Side-chain edits to an antibody Fv directed at an XdhC Rossmann domain-containing protein

Target, from unclassified Elusimicrobiota: MDKKTFVVIVTRGHMLDKECLAAAMKTSAPYIGMIGSRSKVPSAYKFLNKKGLHPEKDKRVYAPIGLNTGGKSPGAIAVSVLAEILAVHHGRDGKHMRL

Starting Fv: VH: EVQLVESGGGLVQPGGSLRLSCAASGFTFSDFYMHWVRQAPGKGLEWVGAIDSSDGDTNYADSVKGRFTISADTSKNTAYLQMNSLRAEDTAVYYCARGDDYYYSDYLDYWGQGTLVTVSS VL: DIQMTQSPSSLSASVGDRVTITCRASQVIDSYLAWYQQKPGKAPKLLIYAADYLQSGVPSRFSGSGSGTDFTLTISSLQPEDFATYYCQQDYDDPWTFGQGTKVEIK

Structure prediction before any mutation:
Amino acid sequence: MDKKTFVVIVTRGHMLDKECLAAAMKTSAPYIGMIGSRSKVPSAYKFLNKKGLHPEKDKRVYAPIGLNTGGKSPGAIAVSVLAEILAVHHGRDGKHMRL
Amino acid sequence: EVQLVESGGGLVQPGGSLRLSCAASGFTFSDFYMHWVRQAPGKGLEWVGAIDSSDGDTNYADSVKGRFTISADTSKNTAYLQMNSLRAEDTAVYYCARGDDYYYSDYLDYWGQGTLVTVSS
Amino acid sequence: DIQMTQSPSSLSASVGDRVTITCRASQVIDSYLAWYQQKPGKAPKLLIYAADYLQSGVPSRFSGSGSGTDFTLTISSLQPEDFATYYCQQDYDDPWTFGQGTKVEIK
């Protein structure tokens, strides 16, 4: 992975997600997103901490992935993920355009 | 067909120990969290703890932390609750439940029928 | 810990009635809430997850709503098989906590 690669981790397997996150953290990728519940993300972080990796301190890591838009359908979640990636890519905070 | 069957409940004296088993079938065990939830007679539900079947990571309610241990044997599709230093207030029906998720949310979609633990002199 | 408070503690209703049960969280939990049904002598059964998603196989007369701190379970037309105790449960933070339950009795 290089600086032009945005990593998105969206697997069903708990162990596969943890392994993918560990591998992605060893790259220069500017964005690493992982889908997960409020239970799965802390569990994945504990696993990585045992390996000496600290995703909670890595500013490239976004877990759970996506902006908090409140949408729950797969399409709405995809929008929230892509919006987050675009905001990170362009150095923006994802806040409202509203004045 | 998802099935969860608890076993190992019974009568035990205060300070004693029991190990409960939750035999699971009908799904890929390592893809899910396994939870223990208890219900004292005539009372509501209380979460006890959970294990990530894939790597053995556990979490516990404060009321049982240090006394109870959750483990899993993926080769047997079985989760265990080792209960030590039992107290009268641990008397309850103990359920195991499968933890599933939909993107960001967690929930307990299948439950066993429960096993009764009675802690009494 | 996040406390979950249900209202009412019990209610009596007739077949065909619209029944509403509320659940309040002690802090904002967004939509991280599930509803369970428990019949006497049986294990709980999942009805609703993520505040308003109906679990597969659950009749469409059940619905959930709310976000933040205030949540509602609605049974649009009560049936005889809906006699049970209903629990809400938050999955926002450890430890997971349940409401104290609402017993629905048929008049």

The site comprised helical residues, including His14, Lys18, Ser39, Lys40, Ser43, Lys46, Pro74 and Ile77, and loop residues such as Ile35, Ser37, Arg38 and Lys72. Binder residues are labelled heavy or light and numbered sequentially along each chain; unlabelled residues belong to the target. All structures and binding effects described here were predicted, not measured. Each step was compared with the baseline, the best design up to that point.

Step 1. Heavy Asp57Trp replaced a CDR-H2 carboxylate that hydrogen-bonded to Ser43 and formed a salt bridge with Lys46. Computed against the baseline, the edit was negative for binding and was dropped. The tryptophan only grazed Ser43, and two neighbouring hydrogen bonds to that serine also disappeared. A bulky, neutral ring probably could not sustain this polar network.

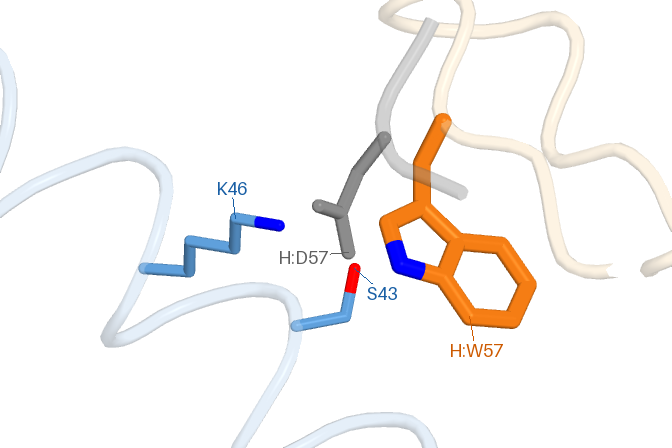
Heavy Asp57Trp beside Ser43 and Lys46, with the old side chain gray, the new one orange and target residues blue. The close-ups each come from a single predicted structure, whose polar contacts are dashed; the text follows the consensus of the predictions, so the two can differ.

Step 2. Light Ala50Val was paired with light Asp94Arg. The alanine had hydrogen-bonded to Lys72 through its backbone, and the aspartate had no stable contact. Carrying both edits, the binder was predicted to attach more firmly, and it became the baseline. The valine kept the hydrogen bond and added packing against Lys72, while the arginine brushed Ser39. The extra nonpolar contact may have helped, although this step could not separate the edits.

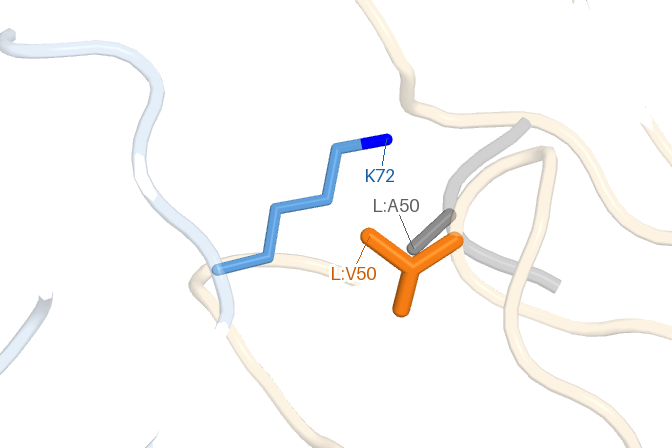
Light Ala50Val beside Lys72.

Step 3. Light Tyr32Arg and light Tyr92Phe altered two tyrosines that lay against Arg38, the second also hydrogen-bonding to it through its backbone. The variant behaved in the model as a severely compromised binder and was discarded. The backbone bond survived, but neither replacement packed against Arg38. Lost ring contacts and repulsion between arginines were plausible causes.

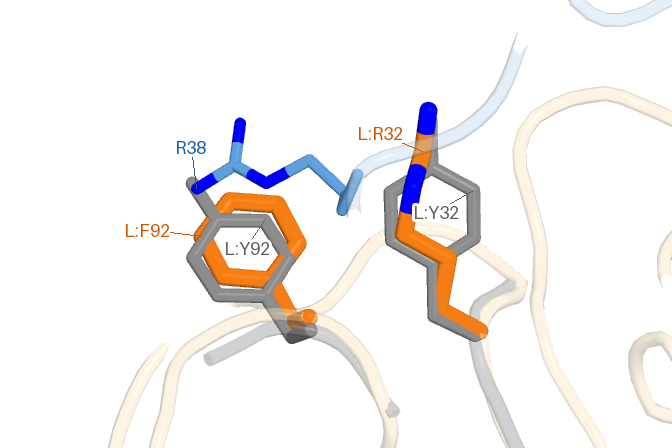
Light Tyr92Phe and light Tyr32Arg around Arg38.

Step 4. Heavy Ser30Asp changed a CDR-H1 residue that scarcely reached His14. The predicted outcome for target engagement was essentially no change, and the baseline stood. The aspartate was equally peripheral, apparently too distant for its charge to matter.

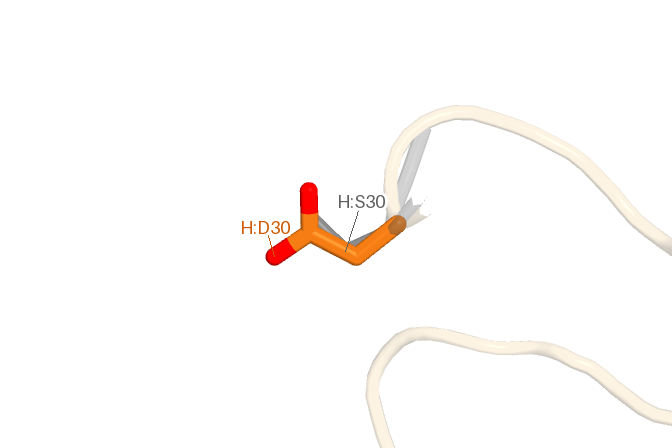
Heavy Ser30Asp, with no target residue near enough to draw.

Step 5. Light Tyr53Thr replaced a CDR-L2 ring that packed on Lys72 and hydrogen-bonded to the backbone of Lys72 and Ser73. The modelled strength of binding shrank, so the tyrosine stayed. Threonine made only glancing contact with Lys72; despite its hydroxyl, it was probably too short to reach the target backbone.

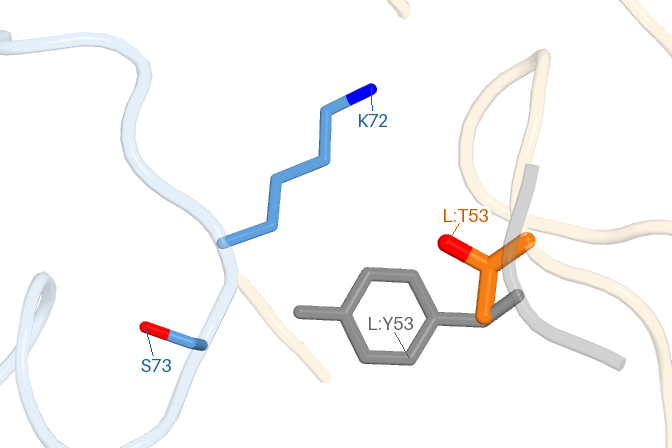
Light Tyr53Thr beside Lys72 and Ser73.

Step 6. Heavy Tyr33Glu accompanied light Tyr32Asp. The heavy tyrosine had rested on His14, Ser39 and Lys40 and hydrogen-bonded to the Ser39 backbone; the light one had rested on Arg38. The computed effect on binding was negative, and neither edit was kept. The glutamate packed only on Lys40, and the aspartate had no lasting contact. Neither formed a salt bridge, suggesting that opposite charge alone was a poor substitute for aromatic surface.

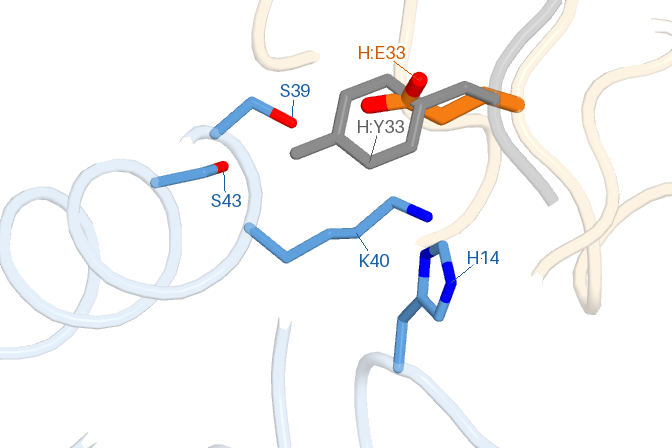
Heavy Tyr33Glu among His14, Ser39, Lys40 and Ser43.

Step 7. Heavy Ser105Tyr enlarged a CDR-H3 residue that lightly touched Ser37. With this edit, the binder was expected to attach more firmly, and it became the baseline. The new ring merely skimmed Ser37 and Lys72. However, heavy Tyr103 gained packing on Ile35 and Pro74, and heavy Tyr104 on Ile77, while some other loop contacts lapsed. The benefit may therefore have been indirect, through reseating of the loop on hydrophobic residues.

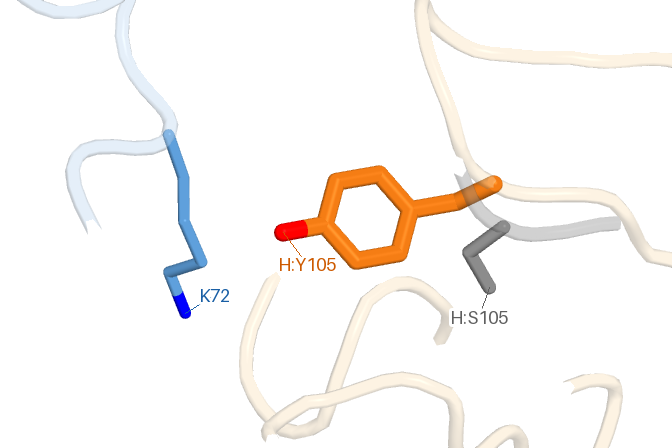
Heavy Ser105Tyr beside Lys72.

Step 8. Heavy Ser54Arg was combined with heavy Tyr103Met. The serine had touched Met15 and hydrogen-bonded to Lys18; the tyrosine had packed on Ile35, Pro74 and Ile77. The variant was modelled as a much poorer binder and was set aside. Methionine kept all three partners, whereas arginine kept Met15 but lost the Lys18 bond. Positive charge near Lys18 was a likely liability, though a cost from losing the ring could not be excluded.

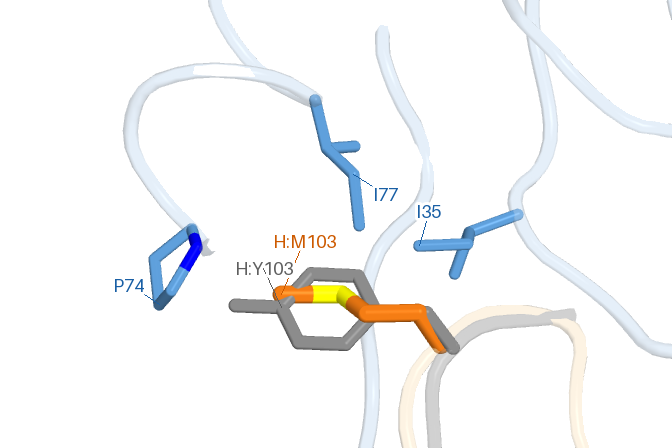
Heavy Tyr103Met against Ile35, Pro74 and Ile77.

Step 9. Heavy Tyr102Val and light Trp96Ser replaced, respectively, a hydrogen-bond partner of the Lys72 backbone and a ring marginally touching Ser39. The predicted outcome for engagement was a loss, leaving the baseline unchanged. Neither smaller residue maintained target contact, and heavy Tyr33 lost a hydrogen bond to Ser43. The missing tyrosine hydroxyl or reduced support for the loops could have been responsible.

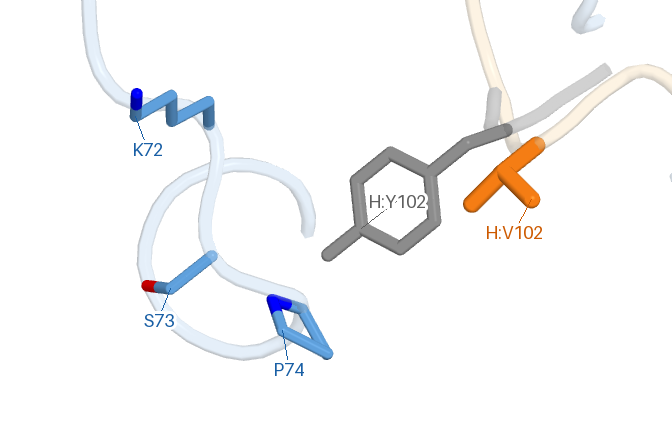
Heavy Tyr102Val near Lys72, Ser73 and Pro74.

Step 10. Light Val50Ala reversed one edit from step 2, removing a side chain that packed on Lys72. Predicted binding strength fell, and valine was retained. Alanine preserved the backbone hydrogen bond but not the packing, and heavy Tyr102 lost its bond to Lys72. This isolated a contribution from the valine, probably through contact with the lysine's aliphatic stem.

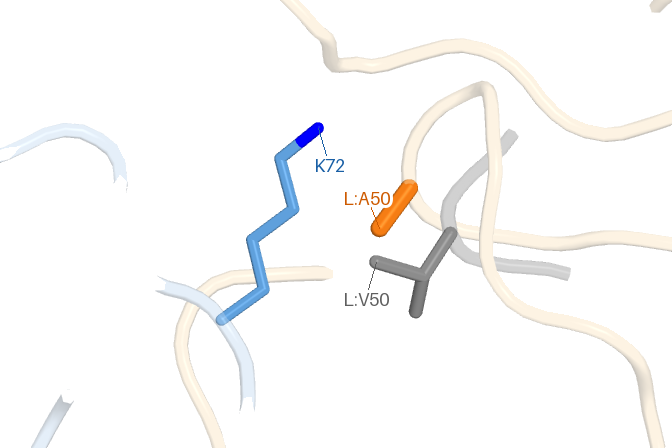
Light Val50Ala beside Lys72.

Step 11. Heavy Tyr33Phe and heavy Tyr107Phe each removed a hydroxyl. The first tyrosine had packed on His14 and Lys40 and hydrogen-bonded to Ser43 and the Ser39 backbone; the second had no persistent contact. Computed against the baseline, the pair was positive for binding and was carried forward. Heavy Phe33 packed on all four residues, while heavy Phe107 remained out of contact. Heavy Tyr103 and heavy Tyr104 gained backbone-to-backbone hydrogen bonds with Ser37 and Arg38, respectively. A closer fit seemed likely, but neither edit could be credited alone.

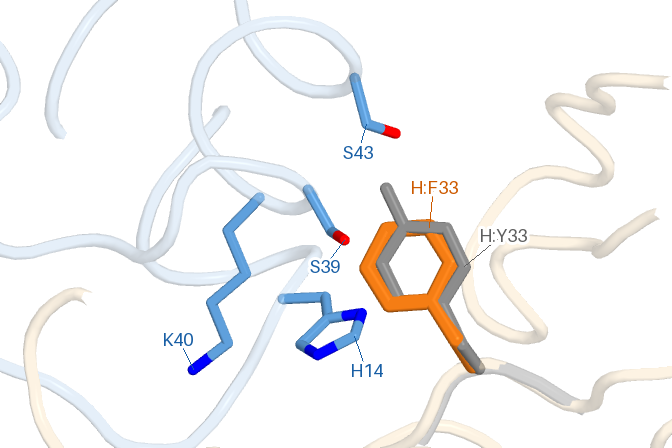
Heavy Tyr33Phe among His14, Ser39, Lys40 and Ser43.

Step 12. Heavy Ser30Arg returned to the serine at the fringe of His14. The binder was predicted to attach with about equal firmness, and the edit was not adopted. Arginine also barely reached His14, consistent with a side chain left mostly in solvent.

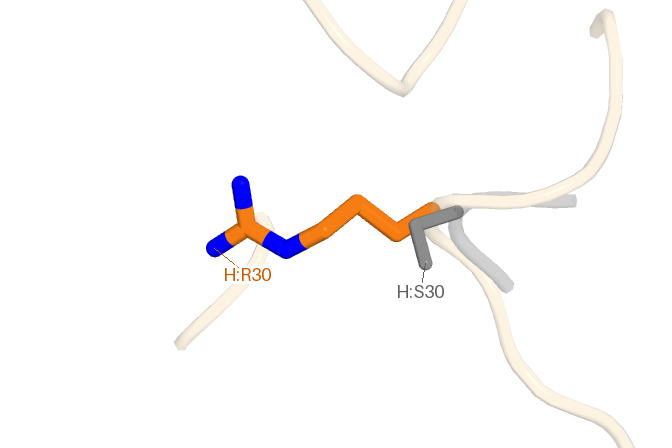
Heavy Ser30Arg, with no target residue close enough to show.

Step 13. Heavy Asp55Leu was paired with light Tyr92Glu. The aspartate had formed a salt bridge with Lys18 and touched Phe47; the tyrosine had supplied packing and a backbone hydrogen bond to Arg38. The variant behaved computationally as a compromised binder and was dropped. Leucine packed on Lys18, Ser43 and Phe47 without the salt bridge, glutamate exchanged packing for a salt bridge with Arg38, and several His14 contacts vanished. The new interactions apparently did not repay the losses.

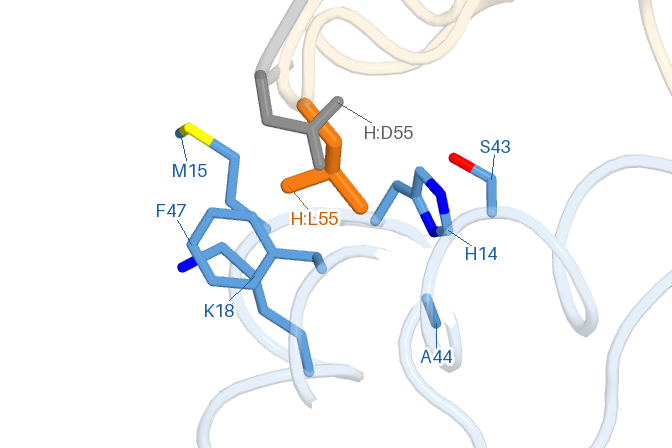
Heavy Asp55Leu near His14, Lys18, Ser43 and Phe47.

Step 14. Heavy Ser30Gln placed a neutral amide where serine had grazed His14. Modelled engagement showed no appreciable change, so serine remained. Glutamine touched His14 just as faintly, again suggesting a position outside the working interface.

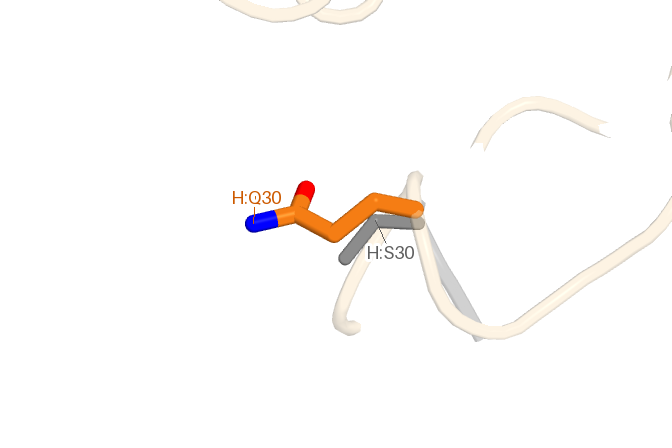
Heavy Ser30Gln, with no target residue within drawing range.

Step 15. Heavy Tyr103Glu replaced the ring lying on Ile35, Pro74 and Ile77, at a position whose backbone bonded to Ser37. The expected strength of binding shrank, and the edit was rejected. Glutamate kept the backbone bond and the Ile77 contact but lost Ile35 and Pro74. A carboxylate was presumably ill suited to this nonpolar patch.

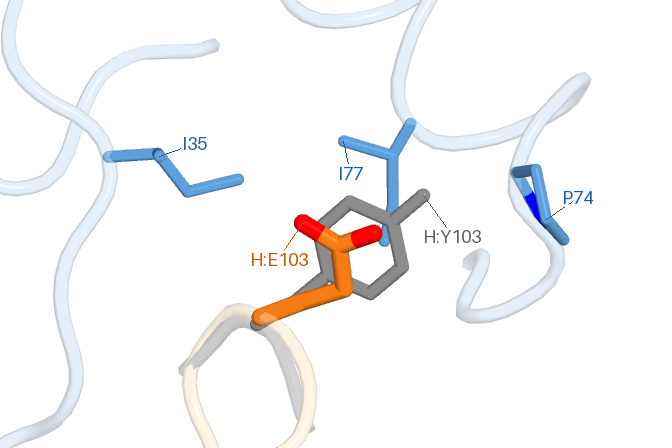
Heavy Tyr103Glu against Ile35, Pro74 and Ile77.

The best design overall came from step 11 and carried light Ala50Val, light Asp94Arg, heavy Tyr33Phe, heavy Ser105Tyr and heavy Tyr107Phe. It was predicted to bind far better than the starting Fv, with a confidently modelled interface.

Final Fv: VH: EVQLVESGGGLVQPGGSLRLSCAASGFTFSDFFMHWVRQAPGKGLEWVGAIDSSDGDTNYADSVKGRFTISADTSKNTAYLQMNSLRAEDTAVYYCARGDDYYYYDFLDYWGQGTLVTVSS VL: DIQMTQSPSSLSASVGDRVTITCRASQVIDSYLAWYQQKPGKAPKLLIYVADYLQSGVPSRFSGSGSGTDFTLTISSLQPEDFATYYCQQDYDRPWTFGQGTKVEIK

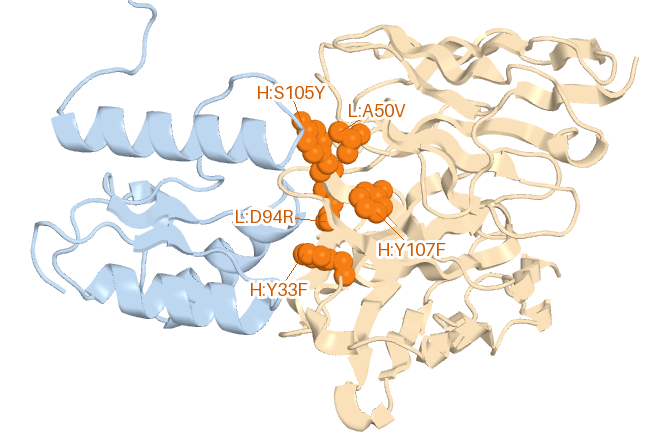
The final complex, with the target pale blue, the binder pale orange and side chains differing from the start as orange spheres.

Overall, the predictions favored acidic and small polar residues in CDR-H2: heavy Asp52, Ser54 and Asp55 facing Lys18, and heavy Asp57 facing Ser43 and Lys46. They favored aromatic packing from heavy Phe33 near His14 and Lys40, heavy Tyr103 and Tyr104 on the hydrophobic surface around Ile77, and light Tyr32 and Tyr92 on Arg38, although several of these were tested only in pairs or not at all. Lys72 was best served by light Val50 for packing and by light Tyr53 and heavy Tyr102 for hydrogen bonds to its backbone. Tyrosine was preferred to serine at heavy 105, while heavy 30 tolerated acidic, basic and neutral residues alike. The predictions disfavored variants that traded CDR-H2 salt bridges for hydrophobic bulk, put arginine beside Lys18 or Arg38, shortened contacting side chains, or replaced interface rings with carboxylates, even on this largely basic site.